# Mutating an antibody Fv against ArsR2

The target was the arsenic resistance transcriptional regulator ArsR2 from Gammaproteobacteria.

Target sequence (residues cited without a prefix): MNPSLLFKCLSDETRLLSTLLIYTENELCVCELMEALDDSQPKISRHLAQLRSCGLLADRRDRQWVYYRLHPDLGSWVHEILATTAGAEKERLSQALDKLHVMQCRPQSCA

Starting Fv (heavy chain H: and light chain L:, each numbered sequentially): VH: QVQLVQSGAEVKKPGASVKVSCKASGYTFPYNLIHWVRQAPGQGLEWMGRINRYIGLTKYAPRLQDRVTMTRDTSTSTVYMELSSLRSEDTAVYYCARQEGRHIAYWGQGTTVTVSS VL: DVVMTQSPLSLPVTLGQPASISCKSSQSLVNEYGQRLLNWFQQRPGQSPRRLIYWASNRFSGVPDRFSGSGSGTDFTLKISRVEAEDVGVYYCMQDLAFPYTFGQGTRLEIK

Predicted structure:
């Protein structure tokens, strides 16, 4: 990972916000990002694939669920950039997380 | 190896405040969420809230939100929990706990806070 | 707040025998994704709590396989197939579906 690659990978609004939300919450799945960003599964999944391909995110499986987290091999300079950016976007992140955190338990499953 | 080391026991009078520290030693990247949970003598566990230790975003239990403040110092890898307007029922062991992935994983050793006149 | 109710509150067990602990919630702990957001913790005497089970039935790494969890909706069970001396302590269920996270009252397991 070098700075040019990082900024190219984050040059899309959805990829940027998805990365900052994951940074804030340790890890998130596709359904949680759909809820927080009010966006479609195909679009979120495509952007997460791009974030994984550039080496910014890694995924892990737990049963049938896939969670995305920051790649464990990222240098501290990447975390410092993300922390600073998340701080600057704190209000937007808080609003997106409120959508996620007010979800109610329902009998139907995520599609 | 990540360890959570908390500050020492405290004795306080009613109406005072207490500030408990929780230091993560070792490498804690990328685990940013620290929870606070307390346990009154002979009673169960009560979740107090959580903080993201890098950006400071918090979520508090509504019952405590008017009296609890959680802060952090990223340069020392330390989070703090401050409880104000102390009452005798605030006597408890206060734990910090690190979230790993989706779940509360590792707990500090606990800090005994005694509120007595 | 989601109320978590454990039973029994005190559970004397003979070494080598099974133990069963019930946890009931005031509302379903199944989220819209189908995950069961119920966790179990163990607190040995004089120690901090430690994690045992997440998503009702999944053991954390390092937890002996004599511990098993089951249940869904509002009714959950922790079982120990053969109680050992080191299992003495208090067991708590916790829901992490909704803020604030809430715990059961605890079940004290003792060797009789």
């Amino acid at each position: 990972m070098n700075p040019s690659l990082l900024f190219k990978c984050l040059s899309d609004e959805t990829r940027l916000l998805s990365t900052l939300l994951i940074y804030t919450e340790n890890e998130l799945c596709v359904c949680e990002l759909m809820e927080a960003l009010d966006d479609s599964q195909p679009k979120i999944s495509r952007h997460l694939a791009q974030l994984r391909s550039c080496g910014l995110l890694a995924d892990r499986r737990d049963r049938q669920w896939v969670y995305y987290r920051l790649h464990p091999d990222l240098g501290s300079w990447v975390h410092e950039i993300l922390a600073t950016t998340a701080g600057a976007e704190k209000e937007r992140l808080s609003q997106a997380l409120d959508k996620l955190h007010v979800m109610q338990c329902r009998p139907q499953s995520c599609a | 190896q990540v360890q959570l080391v908390q500050s020492g026991a405290e004795v306080k009078k009613p109406g005072a405040s207490v500030k408990v520290s929780c230091k993560a030693s070792g490498y804690t990247f990328p685990y940013n969420l620290i929870h606070w949970v307390r346990q009154a003598p002979g009673q169960g566990l009560e979740w107090m809230g959580r903080i993201n230790r890098y950006i400071g975003l918090t979520k508090y239990a509504p019952r405590l939100q008017d009296r609890v403040t959680m802060t952090r110092d990223t340069s020392t890898s330390t989070v703090y929990m401050e409880l104000s307007s102390l009452r005798s029922e605030d006597t408890a062991v206060y734990y910090c706990a690190r979230q790993e992935g989706r779940h509360i994983a590792y707990w500090g050793q606990g800090t005994t806070v005694t509120v007595s006149s | 707040d989601v109320v978590m109710t454990q039973s029994p509150l005190s559970l004397p067990v003979t070494l080598g025998q099974p133990a069963s602990i019930s946890c009931k919630s005031s509302q379903s702990l199944v989220n819209e994704y189908g995950q069961r957001l119920l966790n179990w913790f163990q607190q040995r005497p004089g120690q901090s709590p430690r994690r045992l089970i997440y998503w009702a039935s999944n053991r954390f790494s390092g937890v002996p396989d004599r511990f098993s969890g089951s249940g869904s909706g509002t009714d959950f069970t922790l079982k120990i197939s053969r109680v050992e001396a080191e299992d003495v302590g208090v067991y708590y269920c916790m829901q992490d579906l909704a803020f604030p996270y809430t715990f059961g009252q605890g079940t004290r397991l003792e060797i009789k």

All structures and outcomes here were predicted by computation, and none was tested experimentally.

## The heavy-chain loops around N26 and E27

Trial 1 made H:G101→H in CDR-H3, where the glycine only grazed E25, N26 and E27. Predicted affinity was essentially unchanged, so the starting design remained the incumbent, the best design so far. The histidine lay against E27 and R60 and hydrogen-bonded to both, while its backbone bonded to N26. The cost of burying polar groups may have offset these added contacts.

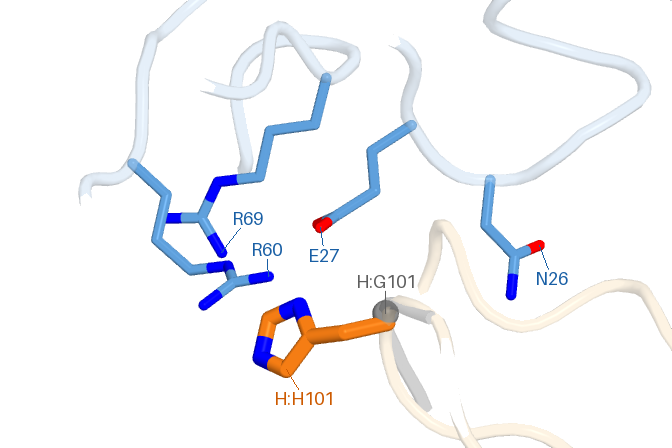
H:G101→H near N26, E27, R60 and R69, with the old residue in gray, the new side chain in orange and target residues in blue. The close-ups each come from a single predicted structure, whose polar contacts are dashed; only those that persist from model to model count as bonds in the text.

Trial 2 tested H:R102→K. The arginine formed a salt bridge with target E32, rested against E27 and Y67, and hydrogen-bonded to the E27 backbone. The variant came out level in the prediction and was not kept. Lysine reproduced all these contacts, suggesting that either long, positive side chain could serve. Elsewhere, H:Y31 picked up contacts with N26 and R69.

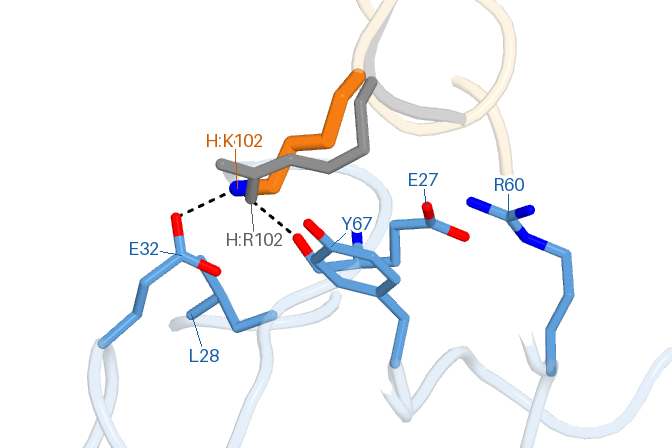
H:R102→K beside target residues E27, E32 and Y67.

Trial 3 combined H:N32→I with H:G101→T. The CDR-H1 asparagine hydrogen-bonded to the Y23 backbone and, through its own backbone, to N26, whereas the glycine made little contact. The pair was predicted to impair binding severely. No reliable binding pose emerged. Losing the asparagine's polar side chain was a plausible cause, but so was forcing a branched residue into a glycine's place.

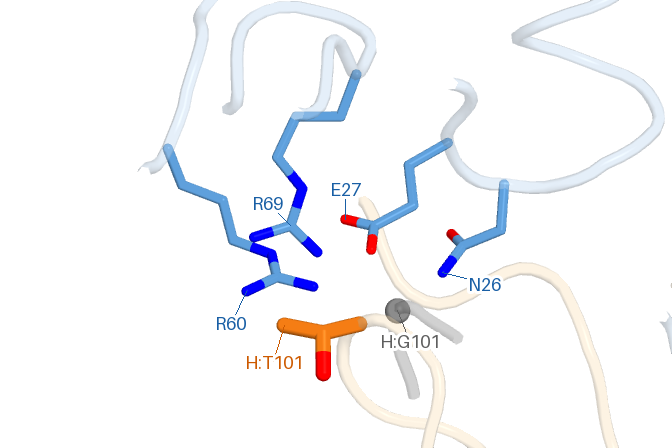
H:G101→T with N26, E27, R60 and R69.

## The light chain and neighboring CDR-H3

Trial 4 introduced L:L29→I at a CDR-L1 position with no consistent target contact. The modelled interface neither improved nor deteriorated, and the incumbent stayed. Isoleucine did not engage the target either, which probably explained why the swap mattered so little.

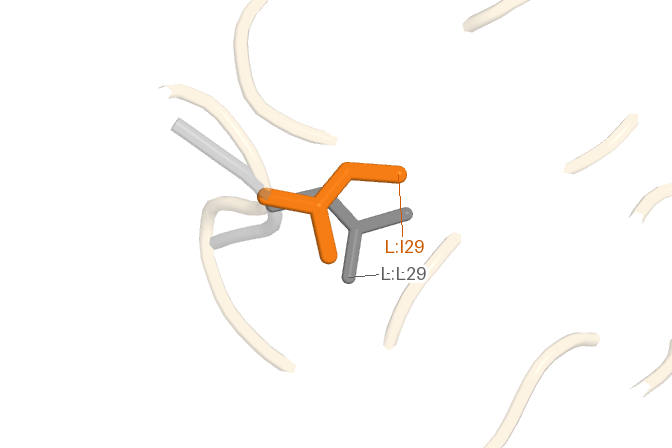
L:L29→I, with no target residue near enough to be shown.

Trial 5 made L:Y54→W in the framework, where tyrosine leaned on D62 and hydrogen-bonded to it. Predicted affinity decreased sharply. The Fv could no longer be placed on the target with confidence. Tryptophan is bulkier and lacks the hydroxyl, so it may have been unable to meet the carboxylate in the same geometry.

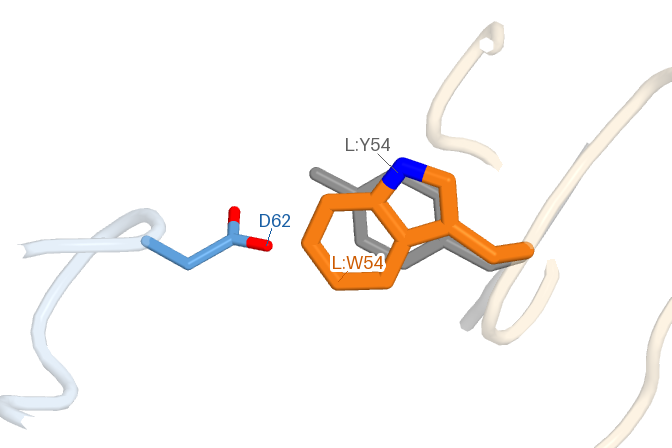
L:Y54→W beside D62, with the variant superimposed on the incumbent's pose.

Trial 6 paired H:R102→H with L:Y33→N. The arginine supplied the salt bridge to target E32, while the tyrosine sat against C31, E32 and W65 and bonded to the C31 backbone. This variant came out far behind in the prediction. Its pose was too uncertain to assign contacts. A shorter, mostly neutral histidine would likely lose the charge pairing that lysine preserved, and asparagine offers no aromatic surface, so either mutation could have been responsible.

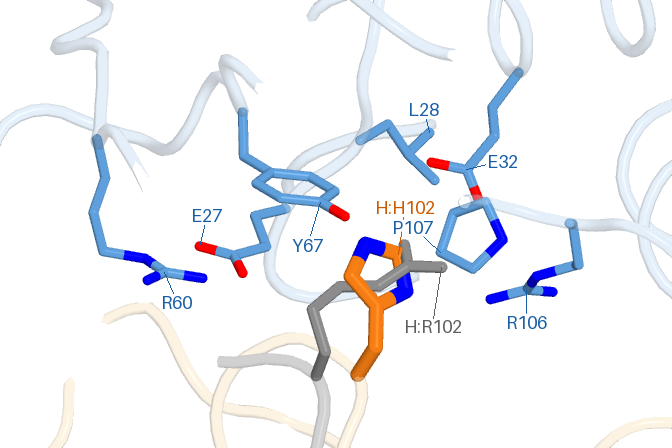
H:R102→H with target residues including E27, E32 and Y67.

Trial 7 changed two CDR-H3 residues, H:Q99→N and H:G101→K. The glutamine's backbone hydrogen-bonded to N26, which the glycine merely brushed. The combination was computed to be strongly unfavorable. It yielded no dependable pose. Shortening the glutamine may have disturbed the loop, or lysine may have been repelled by nearby R60, but the trial could not separate these effects.

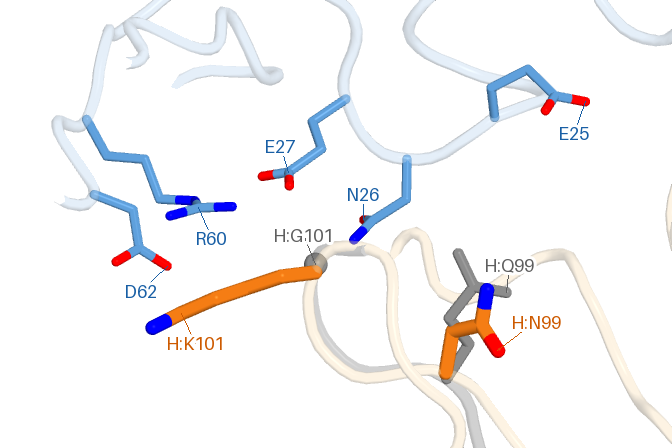
H:Q99→N and H:G101→K near E25, N26, E27, R60 and D62.

## CDR-L1, CDR-L3 and the target's C-terminal region

Trial 8 tested L:E32→D. The glutamate touched M103 but lay close to the like charge of target E35. Predicted affinity increased, and the variant became the incumbent. Aspartate settled against Q104 and R106 and hydrogen-bonded to the R106 backbone. Elsewhere, H:Y31 gained packing with N26, as did L:N58 with R63. The shorter side chain probably eased repulsion from E35.

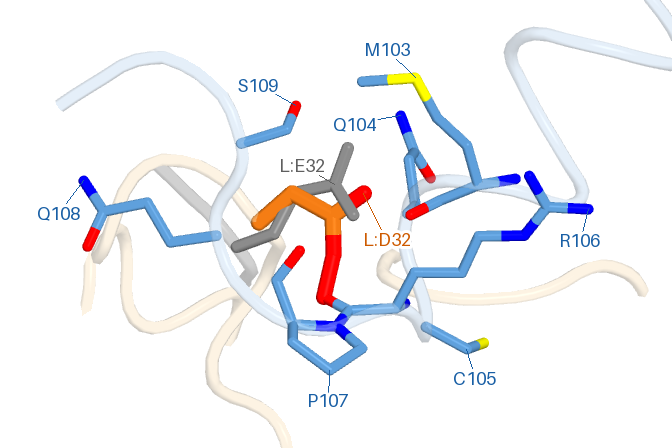
L:E32→D alongside the target segment from M103 to S109.

Trial 9 made L:F99→S in CDR-L3, replacing a ring that rested on target H101. The modelled interface deteriorated relative to the new incumbent. Serine found no lasting contact, and the packing of H:Y31 against N26 also disappeared. A small polar residue apparently could not replace the broad surface that phenylalanine offered the histidine.

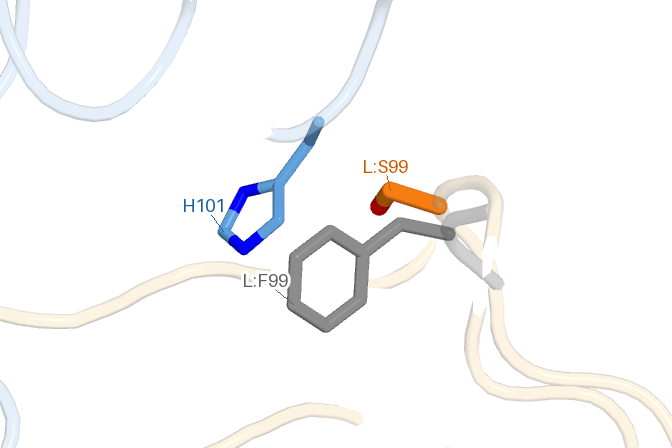
L:F99→S next to target H101.

Trial 10 introduced L:Q35→F, where glutamine lay against W65 and hydrogen-bonded to Y67. The mutation was predicted to impair binding greatly. No trustworthy pose remained to inspect. Although both neighbors were aromatic, the site seemed to need a slimmer side chain able to hydrogen-bond.

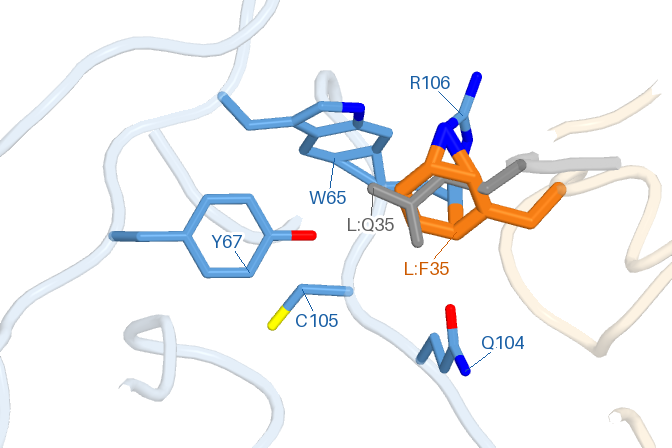
L:Q35→F with W65, Y67 and Q104 to R106.

Trial 11 combined H:F29→Y with L:D32→S. The phenylalanine only skimmed P72, while the aspartate contacted Q104 and R106. The pair came out far ahead in the prediction, and both mutations were carried forward. Tyrosine still hardly reached P72, and serine made only glancing contact with Q104 and R106 to C110. Elsewhere, H:P30 gained packing with L70, H:Y31 a hydrogen bond to E27, and H:N52 one to the Y23 backbone. Removing the negative charge or subtly shifting CDR-H1 might have helped, but the mutated residues' own contacts did not explain the gain, and neither mutation was tested alone.

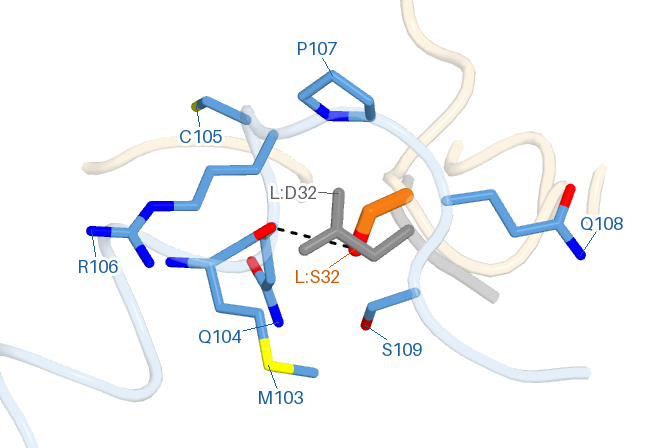
L:D32→S beside target residues M103 to S109.

## The heavy-chain loops around T24, E25 and N26

Trial 12 made H:N32→P, at a residue whose backbone hydrogen-bonded to N26 in the incumbent. The modelled interface deteriorated badly. Proline touched N26 without that bond, while H:P30 lost L70 and H:Y31 lost N26 and E27. Proline has no backbone NH and restricts the chain's conformation, so it probably disrupted this whole stretch of CDR-H1.

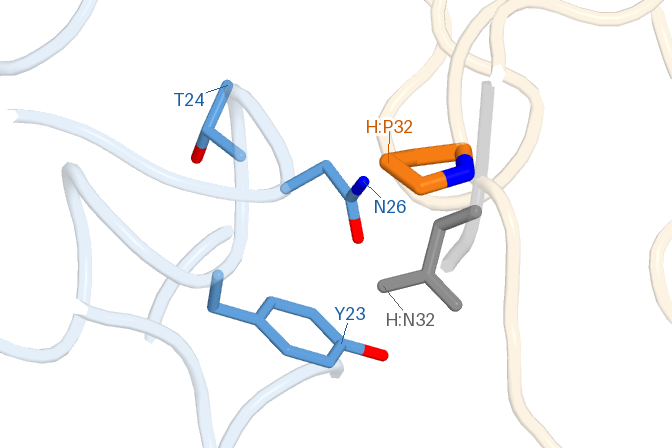
H:N32→P near Y23, T24 and N26.

Trial 13 tested H:L57→W in CDR-H2, where the incumbent's leucine was in only marginal contact with T24, S94 and L97. The mutation was computed to be favorable and joined the incumbent. Tryptophan packed against T24, A86, K90 and L93, although H:I55 lost contact with A83. The large ring likely covered a nonpolar patch, including the hydrocarbon stem of K90, that leucine filled poorly.

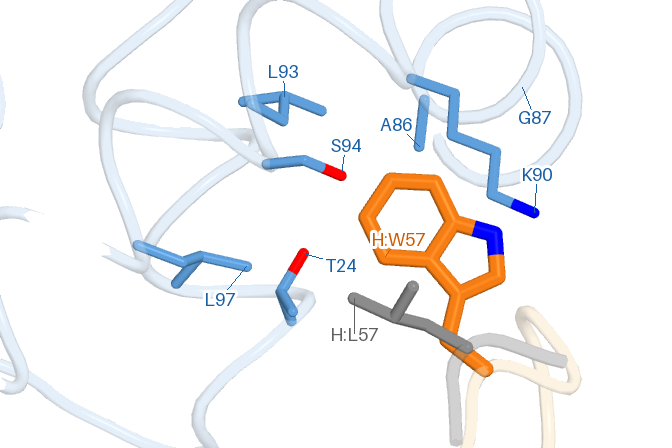
H:L57→W with target residues including T24, A86, K90 and L93.

Trial 14 introduced H:Q99→T, replacing the glutamine whose backbone bonded to N26. Predicted affinity decreased. Threonine bonded to N26 through its side chain instead, and H:R102 lost both its bond to the E27 backbone and its packing with Y67. The shorter, branched residue may have reshaped CDR-H3 at the arginine's expense.

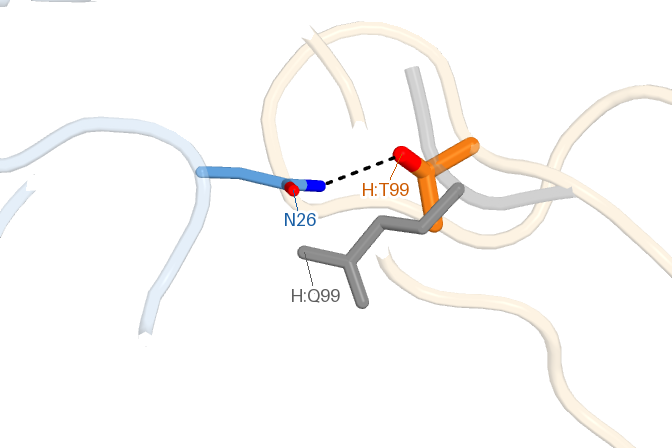
H:Q99→T next to N26.

Trial 15 made H:L33→S. The leucine nestled against E25 and N26, and its backbone hydrogen-bonded to N26. The variant fell far behind the incumbent in the prediction. Serine only grazed T24, and H:Y31 gave up E27 and R69 for Y23. A new salt bridge between H:R102 and E25 did not compensate. Leucine's bulk probably helped seat the loop on the target.

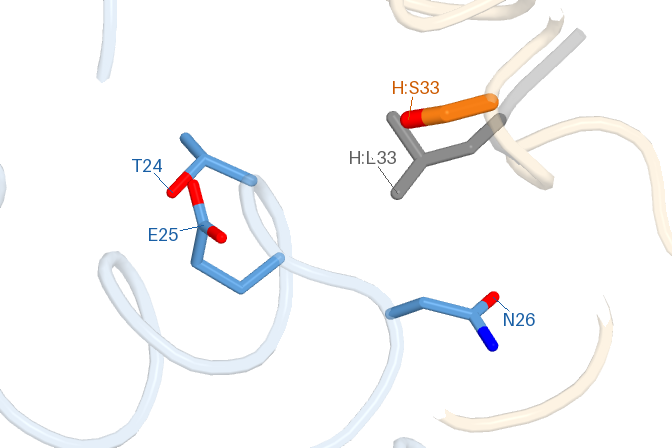
H:L33→S near T24, E25 and N26.

## The interface as a whole

The best design came from trial 13 and carried H:F29→Y, H:L57→W and L:E32→S. It finished far ahead of the starting Fv in the prediction, with a confidently modelled interface.

Final sequence: VH: QVQLVQSGAEVKKPGASVKVSCKASGYTYPYNLIHWVRQAPGQGLEWMGRINRYIGWTKYAPRLQDRVTMTRDTSTSTVYMELSSLRSEDTAVYYCARQEGRHIAYWGQGTTVTVSS VL: DVVMTQSPLSLPVTLGQPASISCKSSQSLVNSYGQRLLNWFQQRPGQSPRRLIYWASNRFSGVPDRFSGSGSGTDFTLKISRVEAEDVGVYYCMQDLAFPYTFGQGTRLEIK

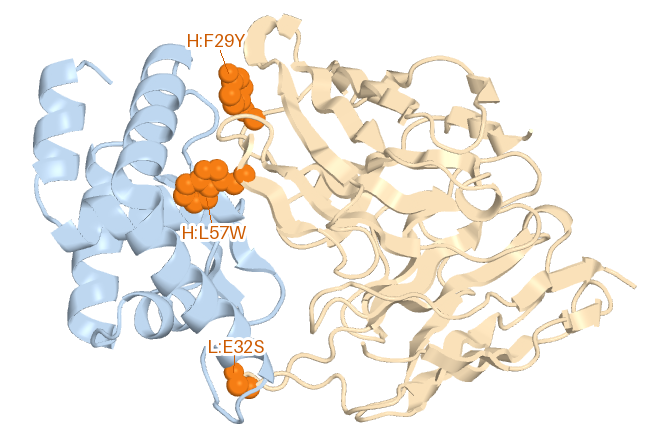
The final complex, with the target in pale blue, the Fv in pale orange and side chains that differ from the start as orange spheres.

The predictions favored a heavy chain that gripped Y23 to E27, with backbone hydrogen bonds to N26 from H:N32, H:L33, H:Q99 and H:G101. Long positive side chains matched the target's acids: H:R50 paired with E25, and arginine or lysine at H:102 with E32. A large aromatic at H:57 suited the helical patch around A86 to L93.

On the light chain, they favored aromatics at L:Y33 and L:W55 around W65 and at L:F99 against target H101, plus hydrogen bonds from L:Q35 to Y67 and L:Y54 to D62. A small neutral residue appeared to suit L:32, where serine bonded to the backbone of M103, R106 and Q108 in the final model, although its contribution was never isolated.

The predictions argued against glutamate at L:32, proline at H:32, threonine at H:99, serine in place of H:L33 or L:F99, and bulkier rings at L:35 or L:54. Added bulk was favored where it covered loosely contacted nonpolar surface and left the surrounding hydrogen bonds intact.